Side-chain replacements in a minibinder against a Streptomyces Imm1 family immunity protein

Target, the Imm1 family protein: MLDLVGFQGGHGVAELLRVGVNSSTGYGGLVWYVSPKRAGESGDEKSQSCWVSDNPAPPDFDPRVLSDPGCPLWYDPRSTLPVARVRAALREFCRMGTGDRPECVQWVRGEINGERLDAHS

Starting minibinder, 87 residues: QSFGIQVPRTPIDELLQIVLKELLKKLEKDGPGFVVVIRHPSDPDMVTLDLRYIPPEERKKMKKKEIKKFIKKLIKELKKLRKKLKK

In silico complex, binder last:
Amino acid sequence: MLDLVGFQGGHGVAELLRVGVNSSTGYGGLVWYVSPKRAGESGDEKSQSCWVSDNPAPPDFDPRVLSDPGCPLWYDPRSTLPVARVRAALREFCRMGTGDRPECVQWVRGEINGERLDAHS
Amino acid sequence: QSFGIQVPRTPIDELLQIVLKELLKKLEKDGPGFVVVIRHPSDPDMVTLDLRYIPPEERKKMKKKEIKKFIKKLIKELKKLRKKLKK
């Protein structure tokens, strides 16, 4: 496994969008993390956690998208999206440049590793 | 009429082009609003991108030399990926 390390500025807590793609299945998945600072400013406990992409019409197969490549872990199919949807979310995040959670896809609460909190509900 | 890079049309290449395009637009005005880490598992069909938002206060601390270095590194990695996919 090869990693590319990008520019590393300061150690302040910042929002993160993780984008995973499997080109062979045409699916991807997303994690959005909100910093404690931004979450504290909102006063909303829902804003203090990670969010994972949610597909209301999930595939009926496992498209094998890595959620945590170091582990590894894989997204639940309910969190996998067609690449076109993943691309739209990525474009929104980059273009807005605010760290906000992309609005063009749906989200559920989860963990930074891509696990959904509703996994056993 | 792209950024001067001829790349295969794959979902991964399309994602990387979006990231590069938006980073270049931001550098002309405010400095980058995010940095990106590209992770390649052993499977060539898979990639993970981690985009970390850079708040305005942190952008002011970034040196132009380091930003240029990061952009050159990102372009180099995109070229490597394109070359690998042609094989």

The site centred on the target strand from Ala14 to Asn22, which paired with binder strand 2. Binder helix 1 lay against the target helix spanning Val83 to Arg95, while strand 1 and helix 3 met the target's N-terminal loop. All structures and binding effects here were computed predictions, not experimental findings.

1. F70W replaced a helix 3 phenylalanine that rested on target Gly6 and Phe7. Modelled with the target, the variant seemed about equal as a binder, so the starting design remained the baseline. Trp70 kept only the Phe7 contact, and the larger ring apparently added nothing useful.

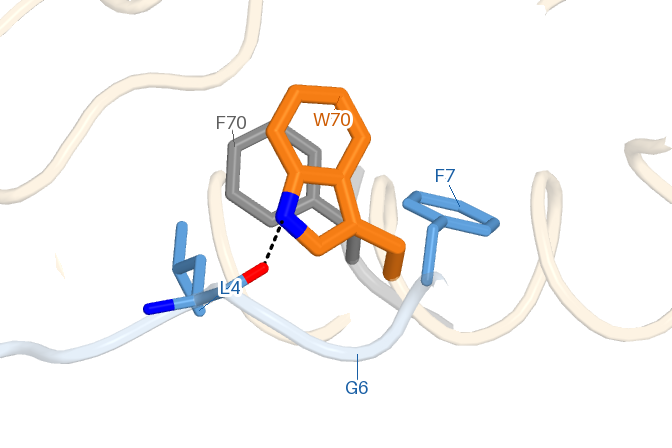
F70W near target Leu4, Gly6 and Phe7, with the old side chain gray, the new one orange and target residues blue. Dashes in these pictures mark polar contacts in a single prediction; the text counts only contacts that most of the models share.

2. L15F changed a helix 1 leucine touching target Val21, Arg87 and Leu90. Predicted binding went up, and this became the baseline. Phe15 kept those partners and added target Val19, Val83 and Val86, probably filling the hydrophobic space between the target's strand and helix more completely.

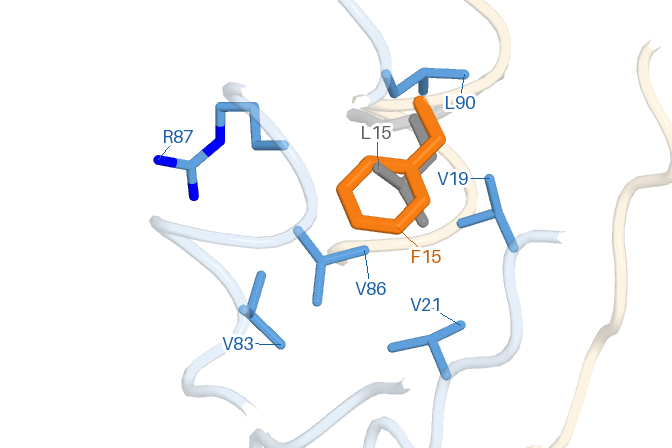
L15F among target Val19, Val21, Val83, Val86, Arg87 and Leu90.

3. D45K and M46Q replaced a loop aspartate hydrogen-bonded to target Ser23 and Ser24, and a strand 2 methionine against target Asn22, Leu66 and Trp74. The pair made for an essentially unchanged binder in the prediction and was not kept. Lys45 retained only the backbone bond to Ser23. Gln46 traded Trp74 for hydrogen bonds to the target backbone at Arg64 and Leu66, so gains and losses may have cancelled.

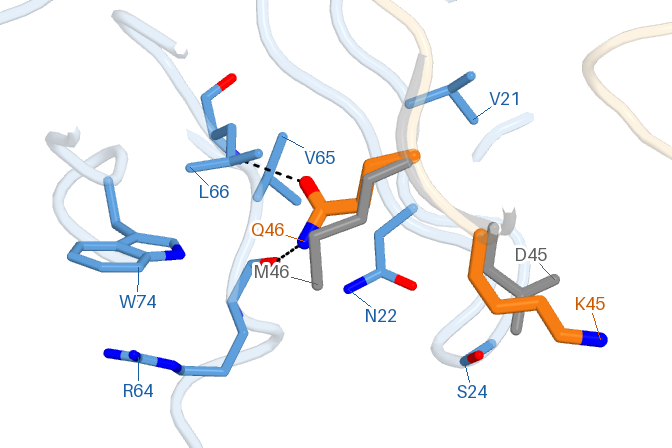
D45K and M46Q near target Asn22, Ser24, Arg64, Leu66 and Trp74.

4. M46Q returned with L51V, at a strand 2 leucine contacting target Leu90 and Phe93. The variant was expected to bind more weakly than the baseline. Gln46 behaved as before, while Val51 kept its backbone bond to target Leu17 but no longer reached Leu90. That gap was a plausible cause, though L51V was never tried alone.

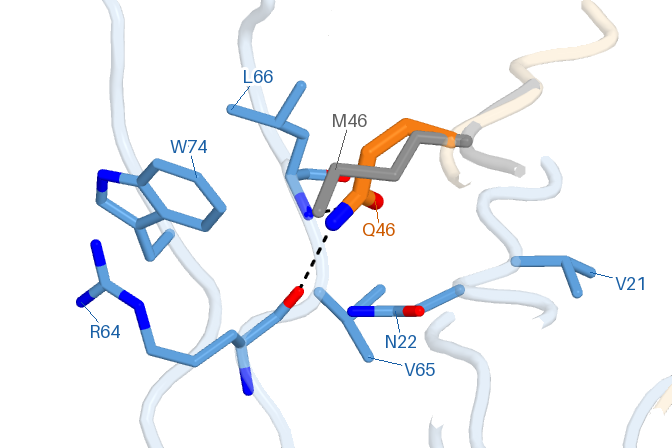
M46Q near target Asn22, Arg64, Leu66 and Trp74.

5. F15S removed the ring lodged between the target's strand and helix, and E58K changed a helix 2 glutamate without a steady partner. Afterwards, predicted affinity was far lower. Ser15 only grazed target Leu90, while Lys58 reached target Gly12. The emptied hydrophobic space seemed the likelier explanation.

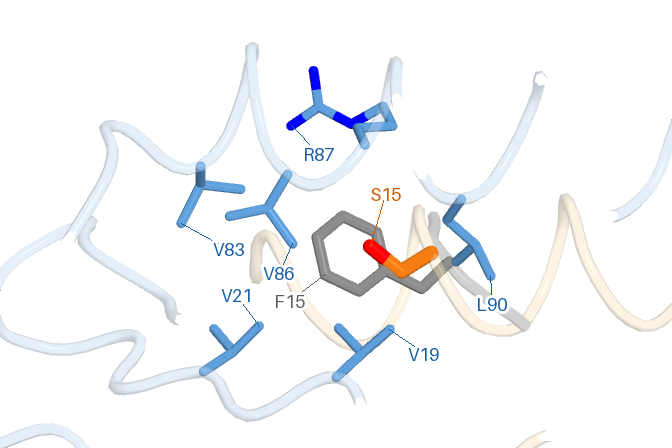
F15S among target Val19, Val21, Val83, Val86, Arg87 and Leu90.

6. V19S and E77K altered a helix 1 valine on target Leu90 and a helix 3 glutamate on target Leu2. In the modelled complex, this looked like a much weaker binder. Both new residues kept those partners, but binder Glu14 lost its salt bridge to target Arg87, and binder Glu22 shifted from target Cys94 to Arg91. A polar serine may have unsettled helix 1, although the charge reversal could also have mattered.

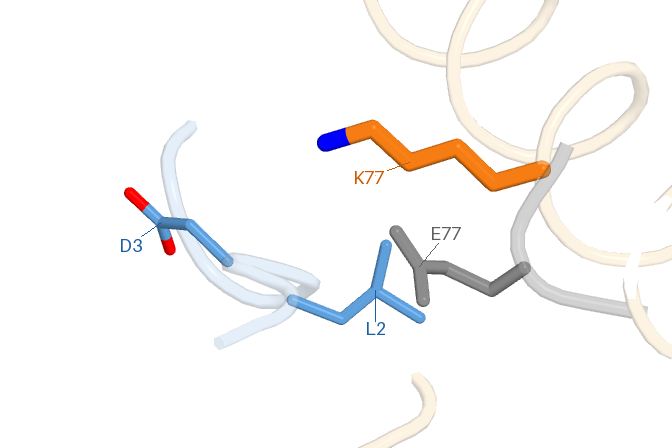
E77K near target Leu2 and Asp3, with the old binder laid onto the new pose.

7. I67E replaced a helix 3 isoleucine that had no consistent target contact. Computed binding fell sharply against the baseline. Glu67 merely brushed target Phe7, and binder Arg59 lost its hydrogen bond to target Gly97. The charge may have disturbed the binder's own hydrophobic packing.

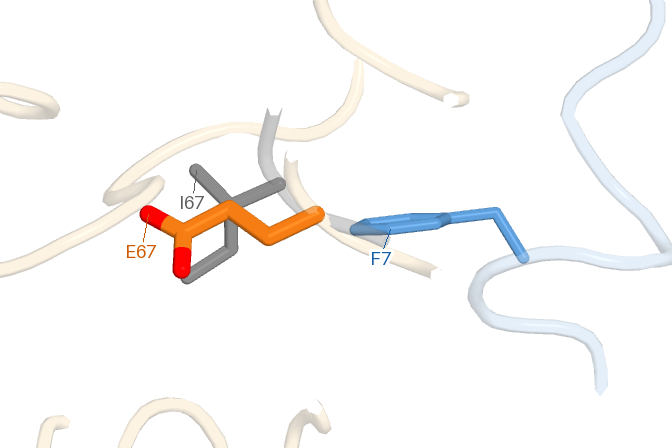
I67E beside target Phe7.

8. P11H and V47M changed a helix 1 proline against target Ser23 and Val83, and a strand 2 valine backbone-paired with target Val21. Together they made for a worse predicted binder. Both positions kept their partners, so the contacts did not explain the decline.

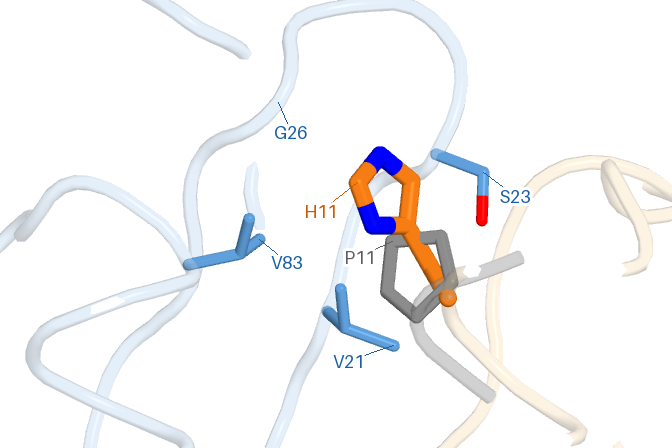
P11H near target Val21, Ser23, Gly26 and Val83.

9. P11F replaced the same proline, and F70I replaced a helix 3 ring that touched target Leu4 in this baseline. The variant was expected to bind far more weakly. It could not be placed reliably on the target, leaving no contacts to interpret. Both Pro11 variants fared poorly, hinting that the proline mattered, but each carried a second replacement.

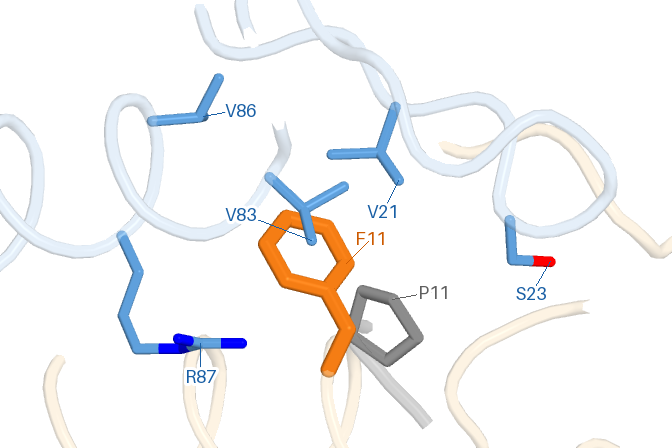
P11F near target Val21, Ser23, Val83, Val86 and Arg87.

10. V37T added a hydroxyl at a strand 1 position lying against target Asp3. Predicted affinity stayed about the same, and the baseline stood. Thr37 touched target Metionine 1 (Met1) instead, suggesting that this loop tolerated a polar side chain of similar size.

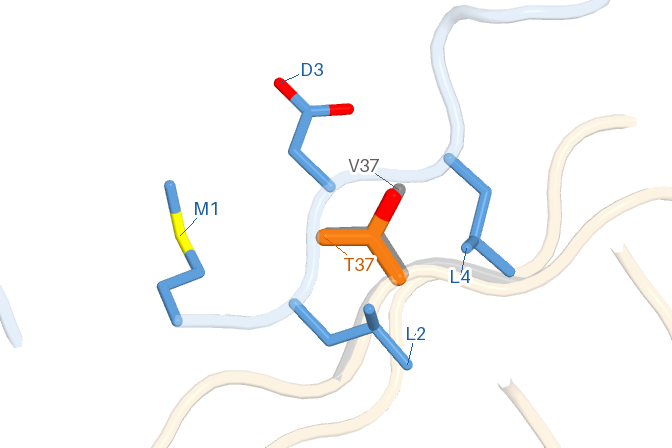
V37T near target Met1, Leu2, Asp3 and Leu4.

11. E66Q and L74V both fell in helix 3, where Glu66 had no steady partner and Leu74 met target Leu4. The modelled variant appeared to be a weaker binder. Neither new residue held a target contact. Shortening the leucine perhaps removed useful packing, though the two effects were not separated.

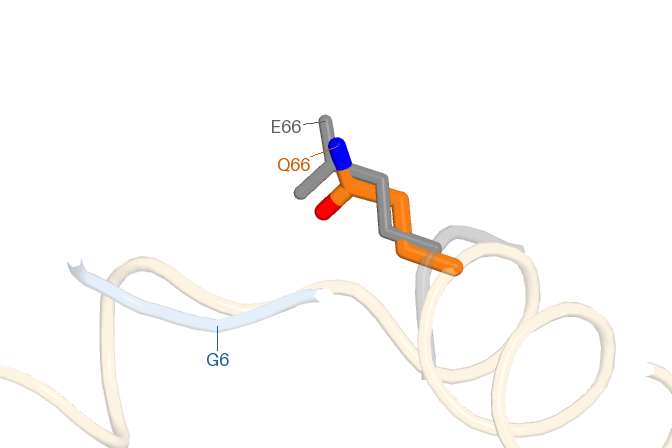
E66Q near target Gly6.

12. L51W enlarged the strand 2 leucine that sat against target Leu90 and Phe93. Predicted binding dropped steeply, and no dependable binding arrangement emerged. Tryptophan was probably too bulky. Together with the valine in trial 4, this suggested a space suited to leucine's size.

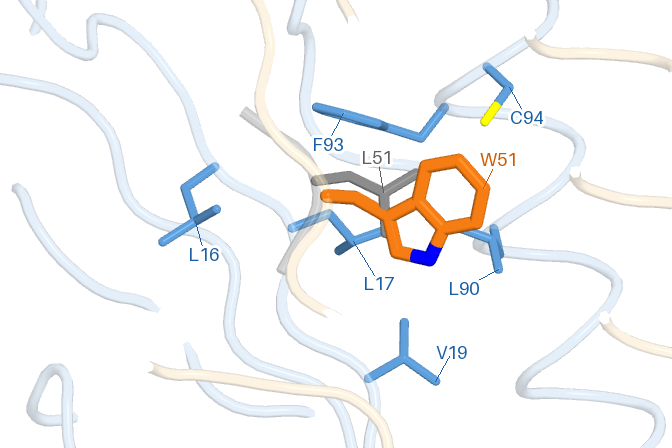
L51W among target Leu17, Val19, Leu90, Phe93 and Cys94.

13. I18T and V35F replaced a helix 1 isoleucine against target Arg87 and Arg91, and a strand 1 valine without a steady contact. They made for a far worse binder in the prediction. Thr18 kept both arginines and Phe35 reached target Val5, Gly6 and Phe7, but binder Phe15 lost target Val86 and binder Lys26 lost its bond to target Arg95. Either replacement might have shifted helix 1.

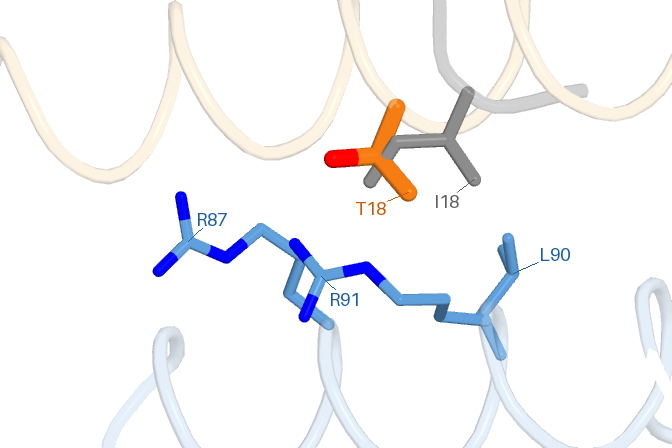
I18T near target Arg87, Leu90 and Arg91.

14. R52A trimmed a strand 2 arginine that only skimmed target His11, Glu15 and Leu16. Compared with the baseline, much weaker binding was expected. Ala52 touched target Val13, and binder Phe70 lost target Leu4. These small changes did not explain so large an effect, though lost attraction to Glu15 was one possibility.

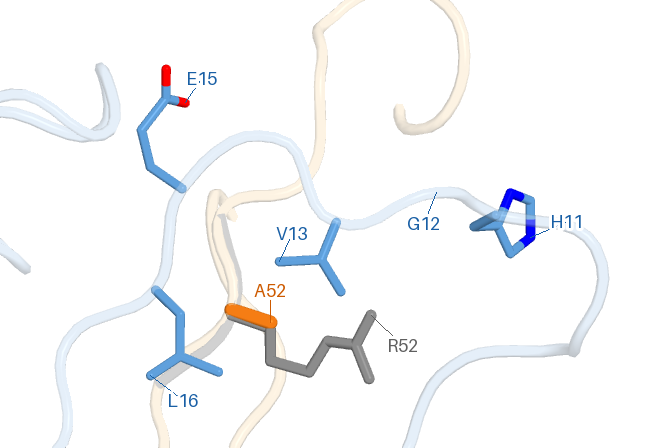
R52A near target His11, Val13, Glu15 and Leu16.

15. V35S changed the unengaged strand 1 valine, and Y53R replaced a strand 2 tyrosine lying across target Glu15, Gly97, Thr98 and Gly99. Computed affinity was lower afterwards. Ser35 touched target Phe7. Arg53 formed a salt bridge with Glu15 and a hydrogen bond to the Gly97 backbone, but lost Gly99, while binder Arg59 lost its own Gly97 bond. The new polar contacts may have been a poor substitute for a flat ring.

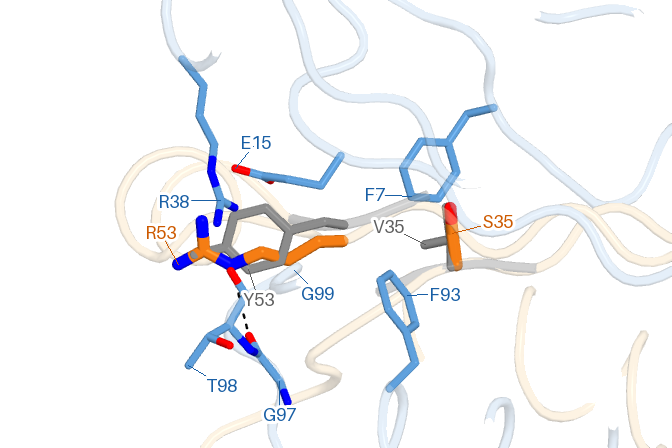
V35S and Y53R near target Phe7, Glu15, Gly97, Thr98 and Gly99.

16. L49R put a charge on strand 2, at a leucine backbone-paired with target Val19. When modelled, the variant seemed a far weaker binder and had no trustworthy placement. Strand side chains alternate sides, so arginine probably pointed toward the same hydrophobic region as binder Leu51.

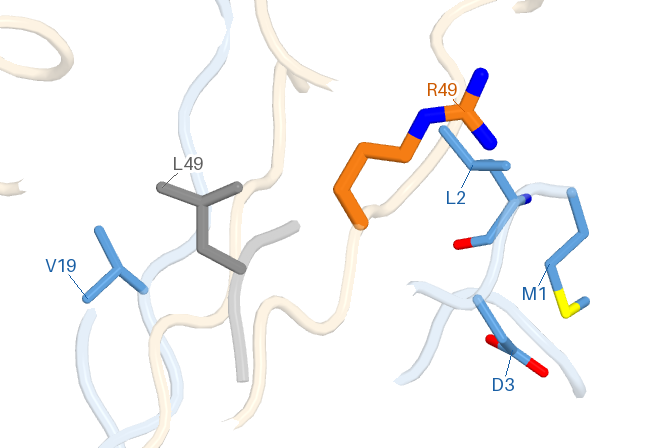
L49R laid onto the earlier design's pose, near target Met1, Leu2, Asp3 and Val19.

17. F15L and Y53R removed the rings facing the target's hydrophobic pocket and its Gly97 loop, respectively. Predicted binding went down against the baseline. Leu15 lost target Val83 and Val86, while Arg53 again bridged to target Glu15 but also sat near positively charged target Arg38. Poorer filling and repulsion could both have contributed.

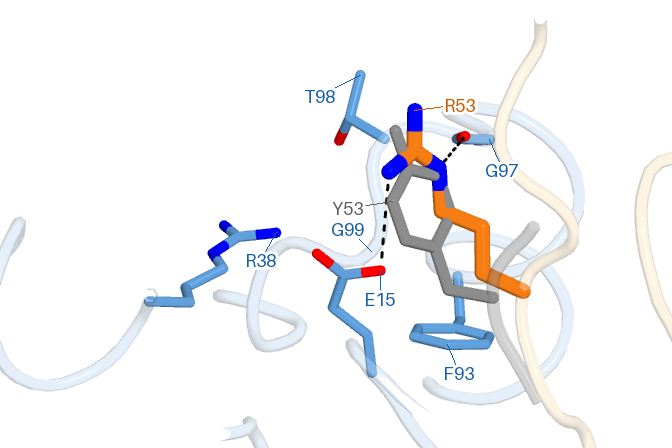
Y53R near target Glu15, Arg38, Gly97, Thr98 and Gly99.

18. V37T and D45K changed the strand 1 valine on target Asp3 and the loop aspartate bonded to target Ser23 and Ser24. The combination made for a better predicted binder and became the baseline. Thr37 kept Asp3 and hydrogen-bonded to the target's Leu4 backbone, while Lys45 retained only the Ser23 backbone bond. Binder Lys26 gained a bond to target Cys94, and binder Val35 and Ile67 met target Phe7. These additions may have helped, but neither replacement earned sole credit, since trials 3 and 10 had shown no clear gain.

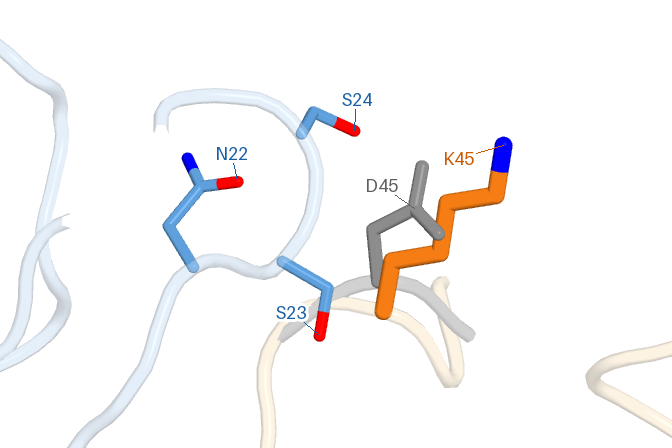
D45K near target Asn22, Ser23 and Ser24.

The best design overall carried L15F, V37T and D45K and was predicted to bind better than the start: QSFGIQVPRTPIDEFLQIVLKELLKKLEKDGPGFVVTIRHPSDPKMVTLDLRYIPPEERKKMKKKEIKKFIKKLIKELKKLRKKLKK

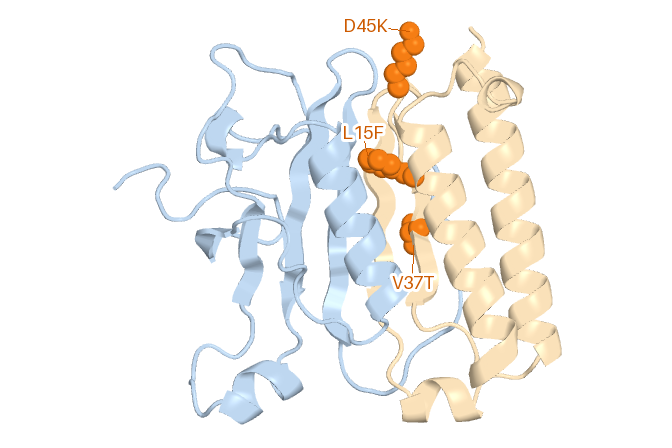
The final complex, with the target pale blue, the binder pale orange and the side chains changed by L15F, V37T and D45K as orange spheres.

For this target, the predictions favored a binder strand paired through its backbone at Val47, Leu49, Leu51 and Tyr53, beside a helix with a hydrophobic face. The clearest preferences were phenylalanine at binder position 15, leucine at 49 and 51, arginine at 52 and isoleucine at 67, although the last two had little target contact when tested. Paired replacements suggested, less firmly, keeping binder Pro11, hydrophobic Ile18, Val19 and Leu74, and aromatic Tyr53. Threonine at 37 and lysine at 45 were favored in combination.

The predictions disfavored charge at binder positions 49 and 67, excess bulk at 51, truncation at 52, and variants that shrank the side chains facing the target helix. An added salt bridge or broader contact with the target's N-terminal loop did not guarantee better predicted binding.